# Designing a minibinder against a bacterial STAS domain

A tyrosine on a loop of the target, a bacterial STAS domain-containing protein, offers a binder both an aromatic ring and a hydroxyl group at a site otherwise built largely from helices. The starting design is a minibinder of 92 residues. All structures and outcomes described here are computed predictions, and none comes from an experiment.

Target sequence: MTRSASNPLQLPKELTYRQGRDCLLRLRPLVTGHADAQVVLDASAVKVFDSAALAVLLACRRAAQEVGKQLIVEGLPKGLQSMAVLYGVDGLLMPAPVPDAAATAQQG

Starting binder sequence: NVYGPDLDYSIYAFLGISKEERSERMNSLIEEFREKIKNKKPEKISKGVYKLSAIIDTELEGEKLRLEFTLYFSIENGEISGFLVVNPVPPN

Predicted starting complex, target first:
Amino acid sequence: MTRSASNPLQLPKELTYRQGRDCLLRLRPLVTGHADAQVVLDASAVKVFDSAALAVLLACRRAAQEVGKQLIVEGLPKGLQSMAVLYGVDGLLMPAPVPDAAATAQQG
Amino acid sequence: NVYGPDLDYSIYAFLGISKEERSERMNSLIEEFREKIKNKKPEKISKGVYKLSAIIDTELEGEKLRLEFTLYFSIENGEISGFLVVNPVPPN
């Protein structure tokens, strides 16, 4: 079984302030036009980064929200995870355990 | 302009989130950064573009973090525009 039939979007190896704009320009239409309601960004290739990577991820998240979709980020490097926590945005970017509680709110 | 994610990294608009959405801790770290750089001479990195940087040490969930804050900025027509980059660095 493939992961939720989504077509994961790949983040680049280098995602610093130098690449942020071009990366976001490429990703935003792919996020909003994605076939699935859950859009996966795969961050496992990211090796060189700074806080601009968070800006790209948050902008993609906002773009998904605007069209009623959910952004899911996988494979965040540890240093980038720590920065997300420091900024207080980790709950927005890291995978949430979502068994769709609305459908199973009273699962015993 | 210096770089591109919708210019949402201005010194007043971290990560494209509003200042009301910024964490109290991050706001405090930015003020510590401002204090550390207030008497520093900007480094010219290219024509019309400068940077100022400082190391900010903090703790997150009991673990020490060492962060390099770098403000990249330019001055055009008397206006300052720029952005702040935060880069984790090795601990002491």

The loop tyrosine is target Tyr17, and binder Tyr72, Phe83 and Val85 initially rest against it. Nearby, binder Val86 makes backbone hydrogen bonds with target Ser51. Binder Met26, Leu60, Leu67 and Pro88 meet the target helix carrying Leu86 and Tyr87, while the binder's N-terminal loop reaches the helix carrying Ala55 and Arg62. Each variant is made from the best design so far, the incumbent, and compared with it.

## The binder's N-terminal loop

The first variant combines D6E and I17Y. Binder Asp6 has no steady contact with the target, and Ile17 only grazes target Leu58 and Arg62. The pair ranks far worse and is dropped. No binding arrangement is modelled with confidence, so there are no new contacts to interpret. A bulky tyrosine may fit poorly at position 17, but its effect cannot be separated from that of D6E.

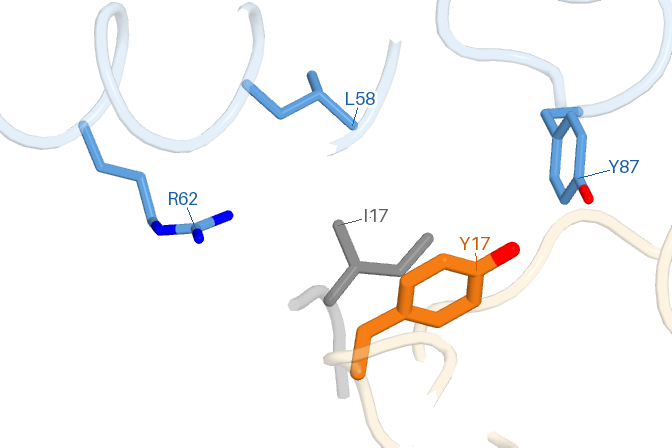
I17Y laid onto the earlier pose near target Leu58, Arg62 and Tyr87, with the old side chain gray, the new one orange and target residues blue. These views use one predicted model apiece and draw its polar contacts as dashes; a bond that most other predictions lack is treated as absent in the text.

P5F replaces a loop proline that makes no lasting contact. The ranking is about the same, and the starting design stays. Phe5 finds no partner either, and a contact gained between binder Phe14 and target Ala52 brings no evident benefit.

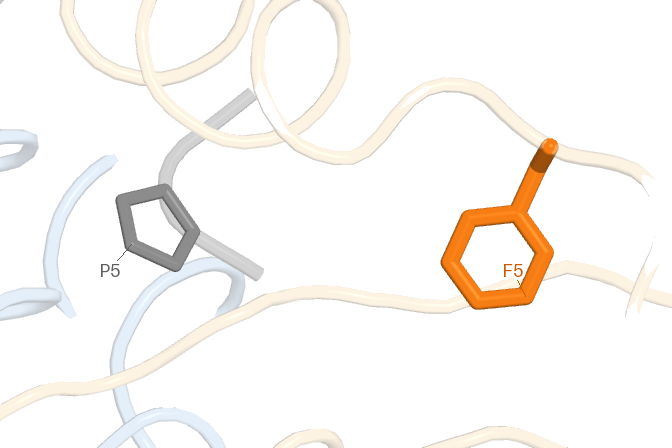
P5F, with the old binder laid onto the new pose and no target residue near enough to draw.

L15E puts a charge in place of a leucine that lies against target Leu54, Ala55, Leu58 and Tyr87. This change is predicted to stabilize the complex and is carried forward. The pose shifts: Glu15 touches target Ala59 and forms a salt bridge with Arg62, binder Ser23 gains a backbone hydrogen bond with target Tyr87, and binder Leu60 loses contact with target Leu86. The new polar pairings and altered seating plausibly outweigh the hydrophobic contacts given up.

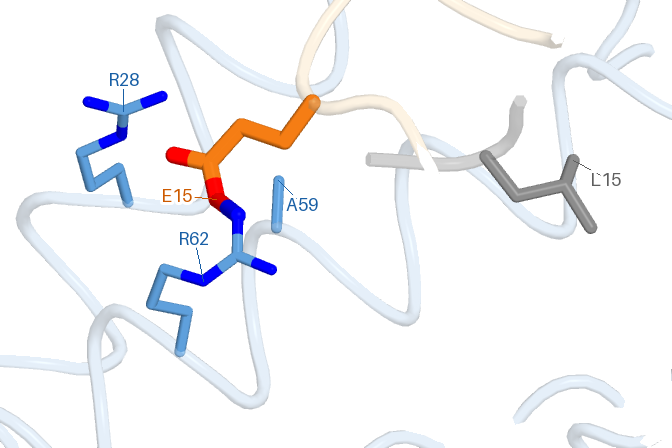
L15E near target Arg28, Ala59 and Arg62, with the old binder laid onto the new pose.

## Around target Leu86 and Tyr87

R22H and L29Q alter a binder loop arginine that rests on target Tyr87 and a first-helix leucine that meets target Leu86. The variant is predicted to bind far worse and is discarded. It yields no reliable pose. Weaker packing around these two target residues is a reasonable explanation, although either change could be responsible.

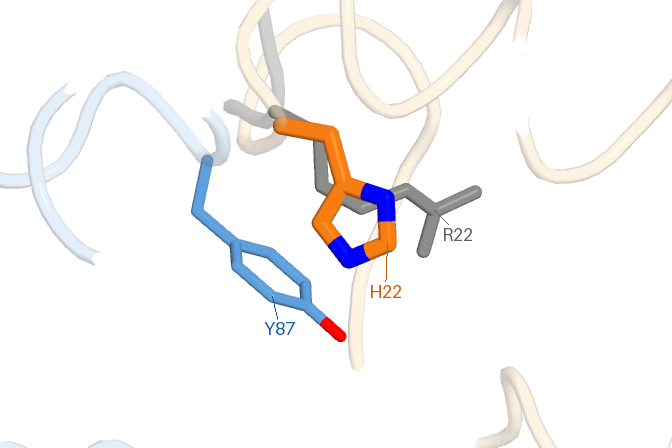
R22H laid onto the earlier pose beside target Tyr87.

The next variant pairs E21K with L67E. Binder Glu21, in the loop, brushes target Tyr87 and Gly88, and Leu67, on the third strand, lightly touches target Leu86. It ranks far worse, leaving the incumbent in place. Again the pose is uncertain. A carboxylate beside a hydrophobic leucine may be costly, but so may the charge reversal at position 21.

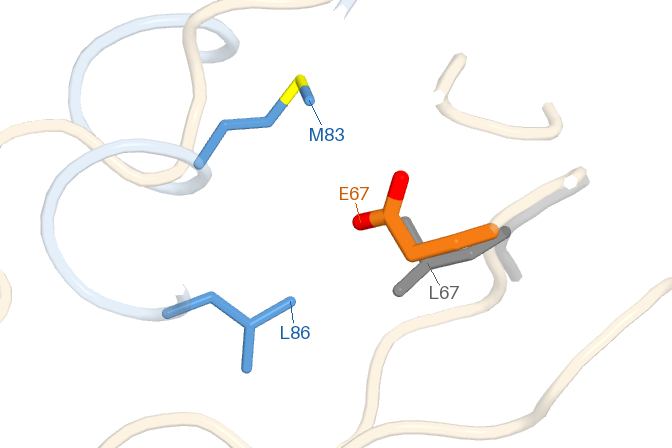
L67E laid onto the earlier pose near target Met83 and Leu86.

P88M replaces a fourth-strand proline whose only partner is target Met83. The variant is predicted to bind better and becomes the incumbent. Met88 reaches target Gly79 and Ser82 as well as Met83. Its long, flexible side chain probably covers this helical surface more fully, compensating for the contacts lost between binder Arg25 and target Leu86 and between binder Val86 and target Met83.

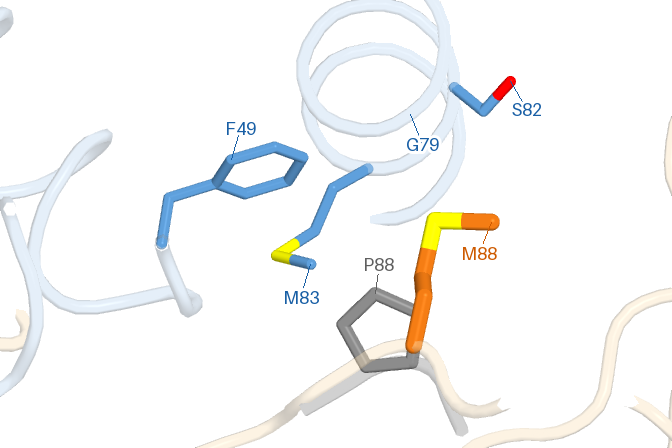
P88M among target Phe49, Gly79, Ser82 and Met83.

On the second strand, L60H changes a leucine that now lies against target Ser82, Val85 and Leu86. It is predicted to destabilize the complex, so leucine stays. His60 keeps only the Val85 contact, although binder Arg25 returns to target Leu86. A flat, polar ring seems less suited than leucine to this mostly aliphatic patch.

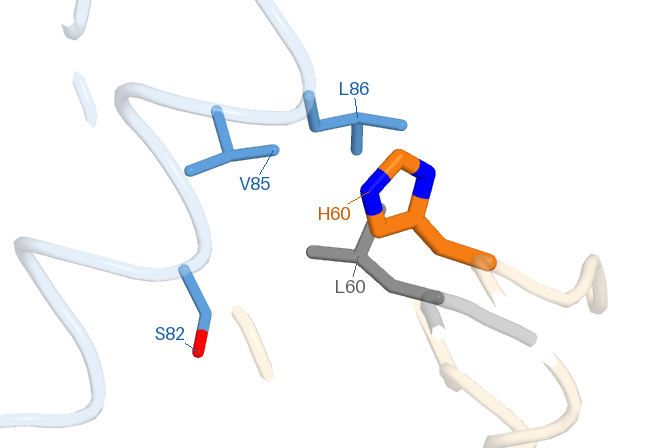
L60H beside target Ser82, Val85 and Leu86.

M26A shortens a first-helix methionine that spans target Leu86 and Tyr87. The result ranks far worse and is not kept. Ala26 touches only Tyr87, while binder Ile17 loses target Tyr87 and binder Met88 loses target Ser82. This single change suggests that methionine's reach across both residues helps to seat the wider interface.

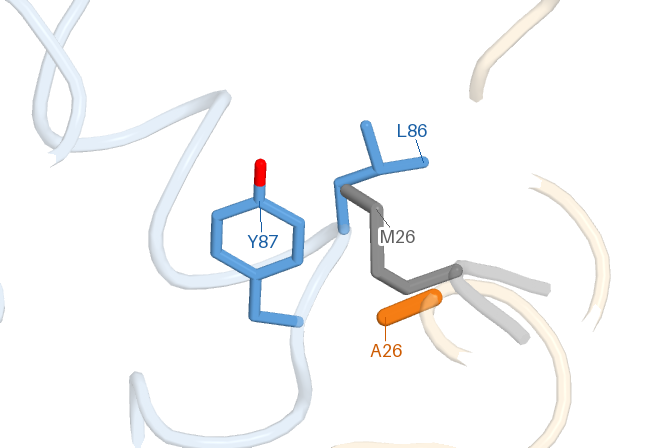
M26A beside target Leu86 and Tyr87.

## The binder's strands and their neighbours

Y72F removes the hydroxyl from a third-strand tyrosine that both contacts target Tyr17 and hydrogen-bonds to it. Predicted binding is essentially unchanged, and the incumbent is retained. Phe72 still lies against Tyr17, and binder Arg25 regains target Leu86. The hydrogen bond appears to contribute little.

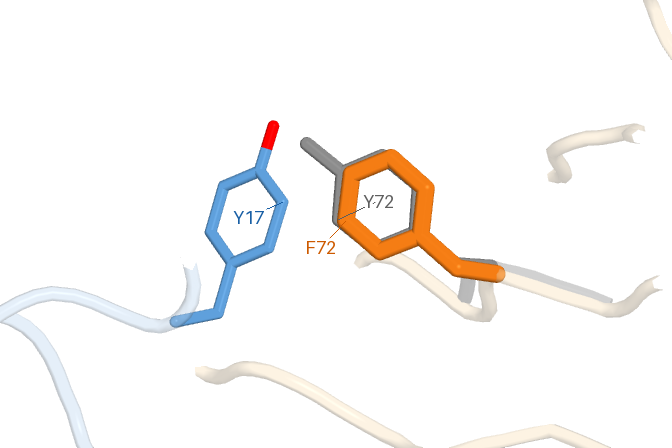
Y72F next to target Tyr17.

L29F and Y72S together enlarge a helix residue that skims target Leu86 and remove the ring that meets target Tyr17. The variant ranks level with the incumbent and is set aside. Phe29 remains marginal to the interface, Ser72 has no steady contact, and binder Arg25 again meets target Leu86. Even the ring at position 72 seems dispensable, unless the other change masks its loss.

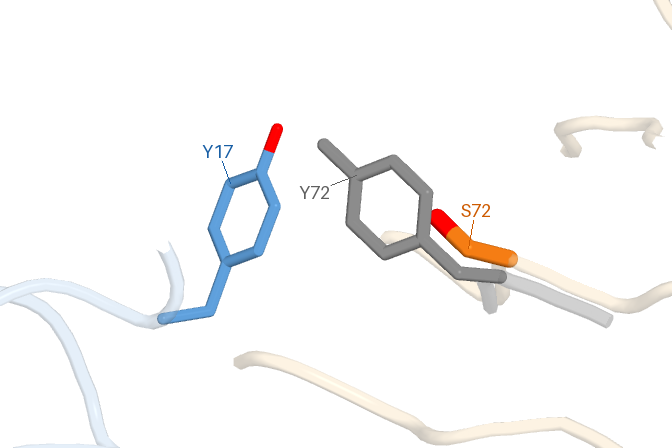
Y72S next to target Tyr17.

V2E and M88L change a loop valine without target contacts and the methionine covering target Gly79, Ser82 and Met83. The ranking hardly moves, and neither change is adopted. Glu2 makes no steady contact, while Leu88 keeps Gly79 and Met83, suggesting that another sizeable aliphatic residue can serve here.

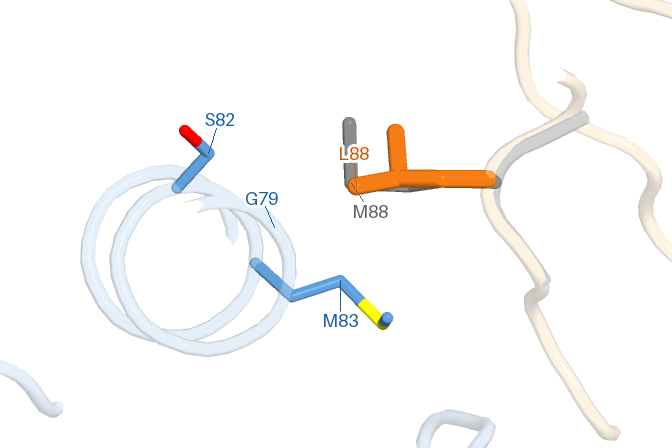
M88L beside target Gly79, Ser82 and Met83.

G48N alters a binder loop glycine with no target partner, and the accompanying N87R alters a fourth-strand asparagine that rests on target Asp50. The variant is predicted to bind about equally well, so the incumbent stands. Asn48 has no partner, and binder Met88 loses target Met83. Arg87 touches Asp50 without a modelled salt bridge, a reminder that neighbouring opposite charges need not pair.

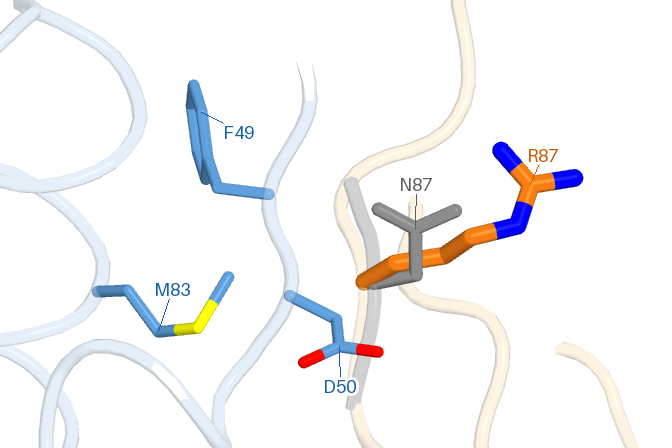
N87R near target Phe49, Asp50 and Met83.

M26F and F83V replace the methionine on target Leu86 and Tyr87 and a fourth-strand phenylalanine on target Tyr17. Together they are predicted to destabilize the complex greatly, and both are rejected. Phe26 keeps both partners, but Val83 no longer reaches Tyr17. Target Leu86 loses binder Leu67 and gains Arg25. The cost may come from the missing ring at 83, a rigid ring at 26, or both.

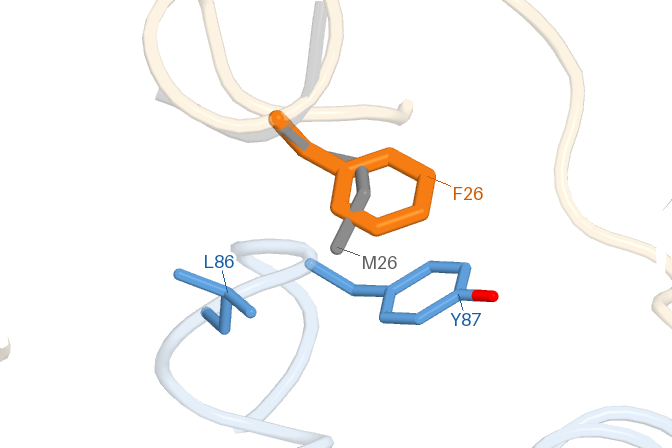
M26F beside target Leu86 and Tyr87.

I75V trims a third-strand isoleucine that does not engage the target. It makes no appreciable difference to the ranking and is not retained. Val75 also lacks target contacts, consistent with a conservative change outside the interface.

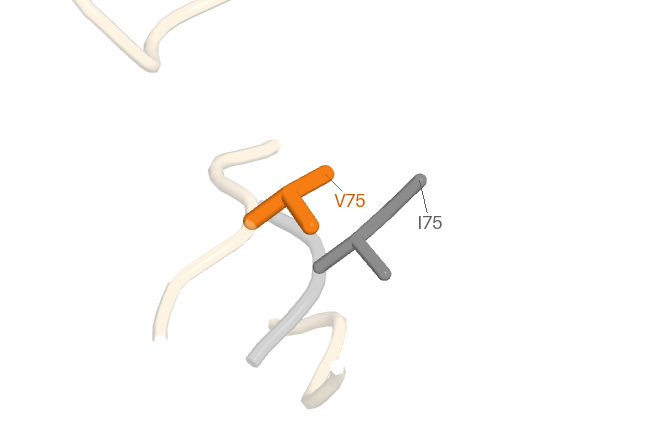
I75V, with no target residue close enough to draw.

## The N-terminal loop and second strand

E15D shortens the binder's glutamate, which in the incumbent's model only grazes target Ala55. The two designs rank about equally, and glutamate stays. Asp15 makes slight contact with target Arg62. Either acid seems acceptable, and the salt bridge seen earlier is evidently not present in every model.

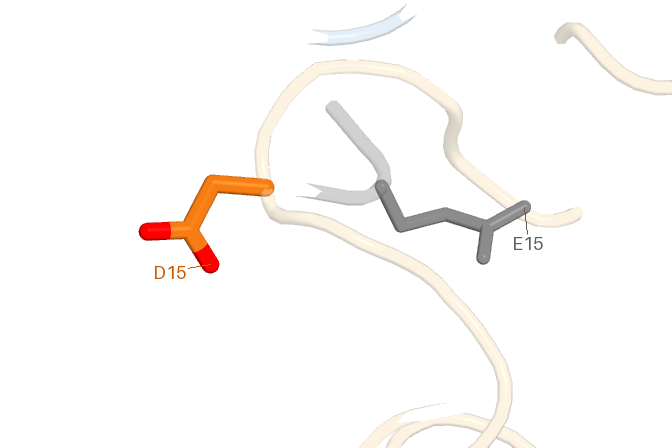
E15D, with the old binder laid onto the new pose and no target residue near enough to draw.

P5I in the loop and V49K on the second strand replace two binder residues with no steady target contacts. This variant ranks better and becomes the incumbent. Neither new side chain engages the target, but binder Ile11 now meets target Tyr87, and binder Tyr12 lies against target Tyr17 and hydrogen-bonds to its backbone. Replacing proline might let the loop settle differently, yet P5F brought no gain in an earlier background. The contacts do not reveal which change is responsible.

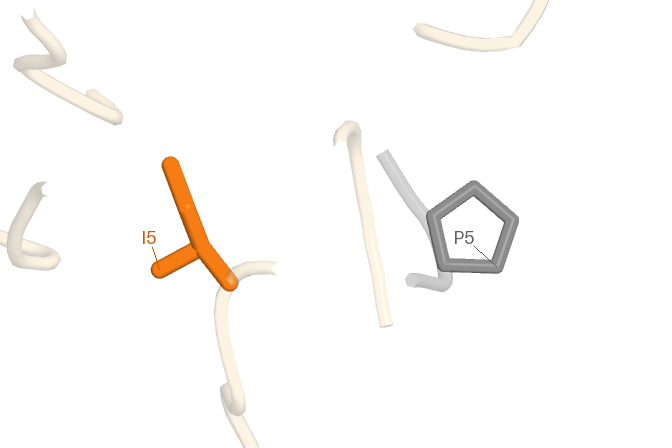
P5I, with the old binder laid onto the new pose and no target residue near enough to draw.

## The assembled interface

The best design carries P5I, L15E, V49K and P88M. It ranks far better than the start, and its interface is predicted with confidence.

Final binder sequence: NVYGIDLDYSIYAFEGISKEERSERMNSLIEEFREKIKNKKPEKISKGKYKLSAIIDTELEGEKLRLEFTLYFSIENGEISGFLVVNMVPPN

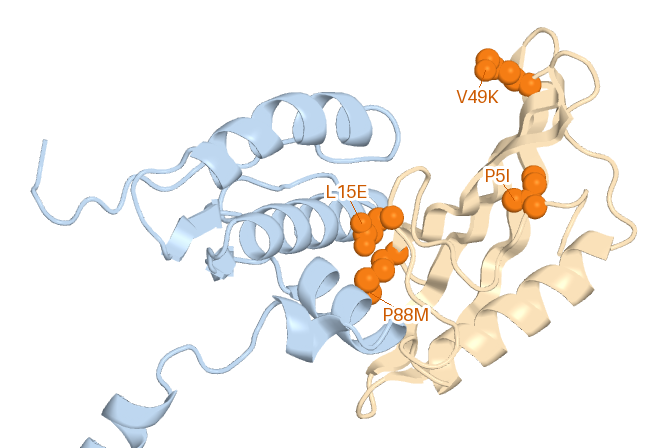
The final complex, with the target pale blue, the binder pale orange and side chains that differ from the start as orange spheres.

The predictions favor hydrophobic cover for the target helix running from Gly79 to Tyr87: methionine at binder position 26, leucine at 60, and methionine or leucine at 88, supported by Leu65 and Leu67. Backbone hydrogen bonds join binder Ser23 to target Tyr87 and binder Val86 to target Ser51. Around target Tyr17, the favored design places Tyr12, Phe83 and Val85, while position 72 appears tolerant. In the binder's loop, Phe14 lies between two target helices, touching Leu24 and Val56 among others, and an acidic residue at 15 is favored near target Arg62.

The predictions argue against alanine at binder position 26 and histidine at 60. Paired changes warn, less specifically, against polar or charged replacements at 29 and 67, a bulky ring at 17 or 26, and the loss of Arg22 or Phe83. They also favor keeping Ile5 and Lys49 together, although neither has a steady contact with the target.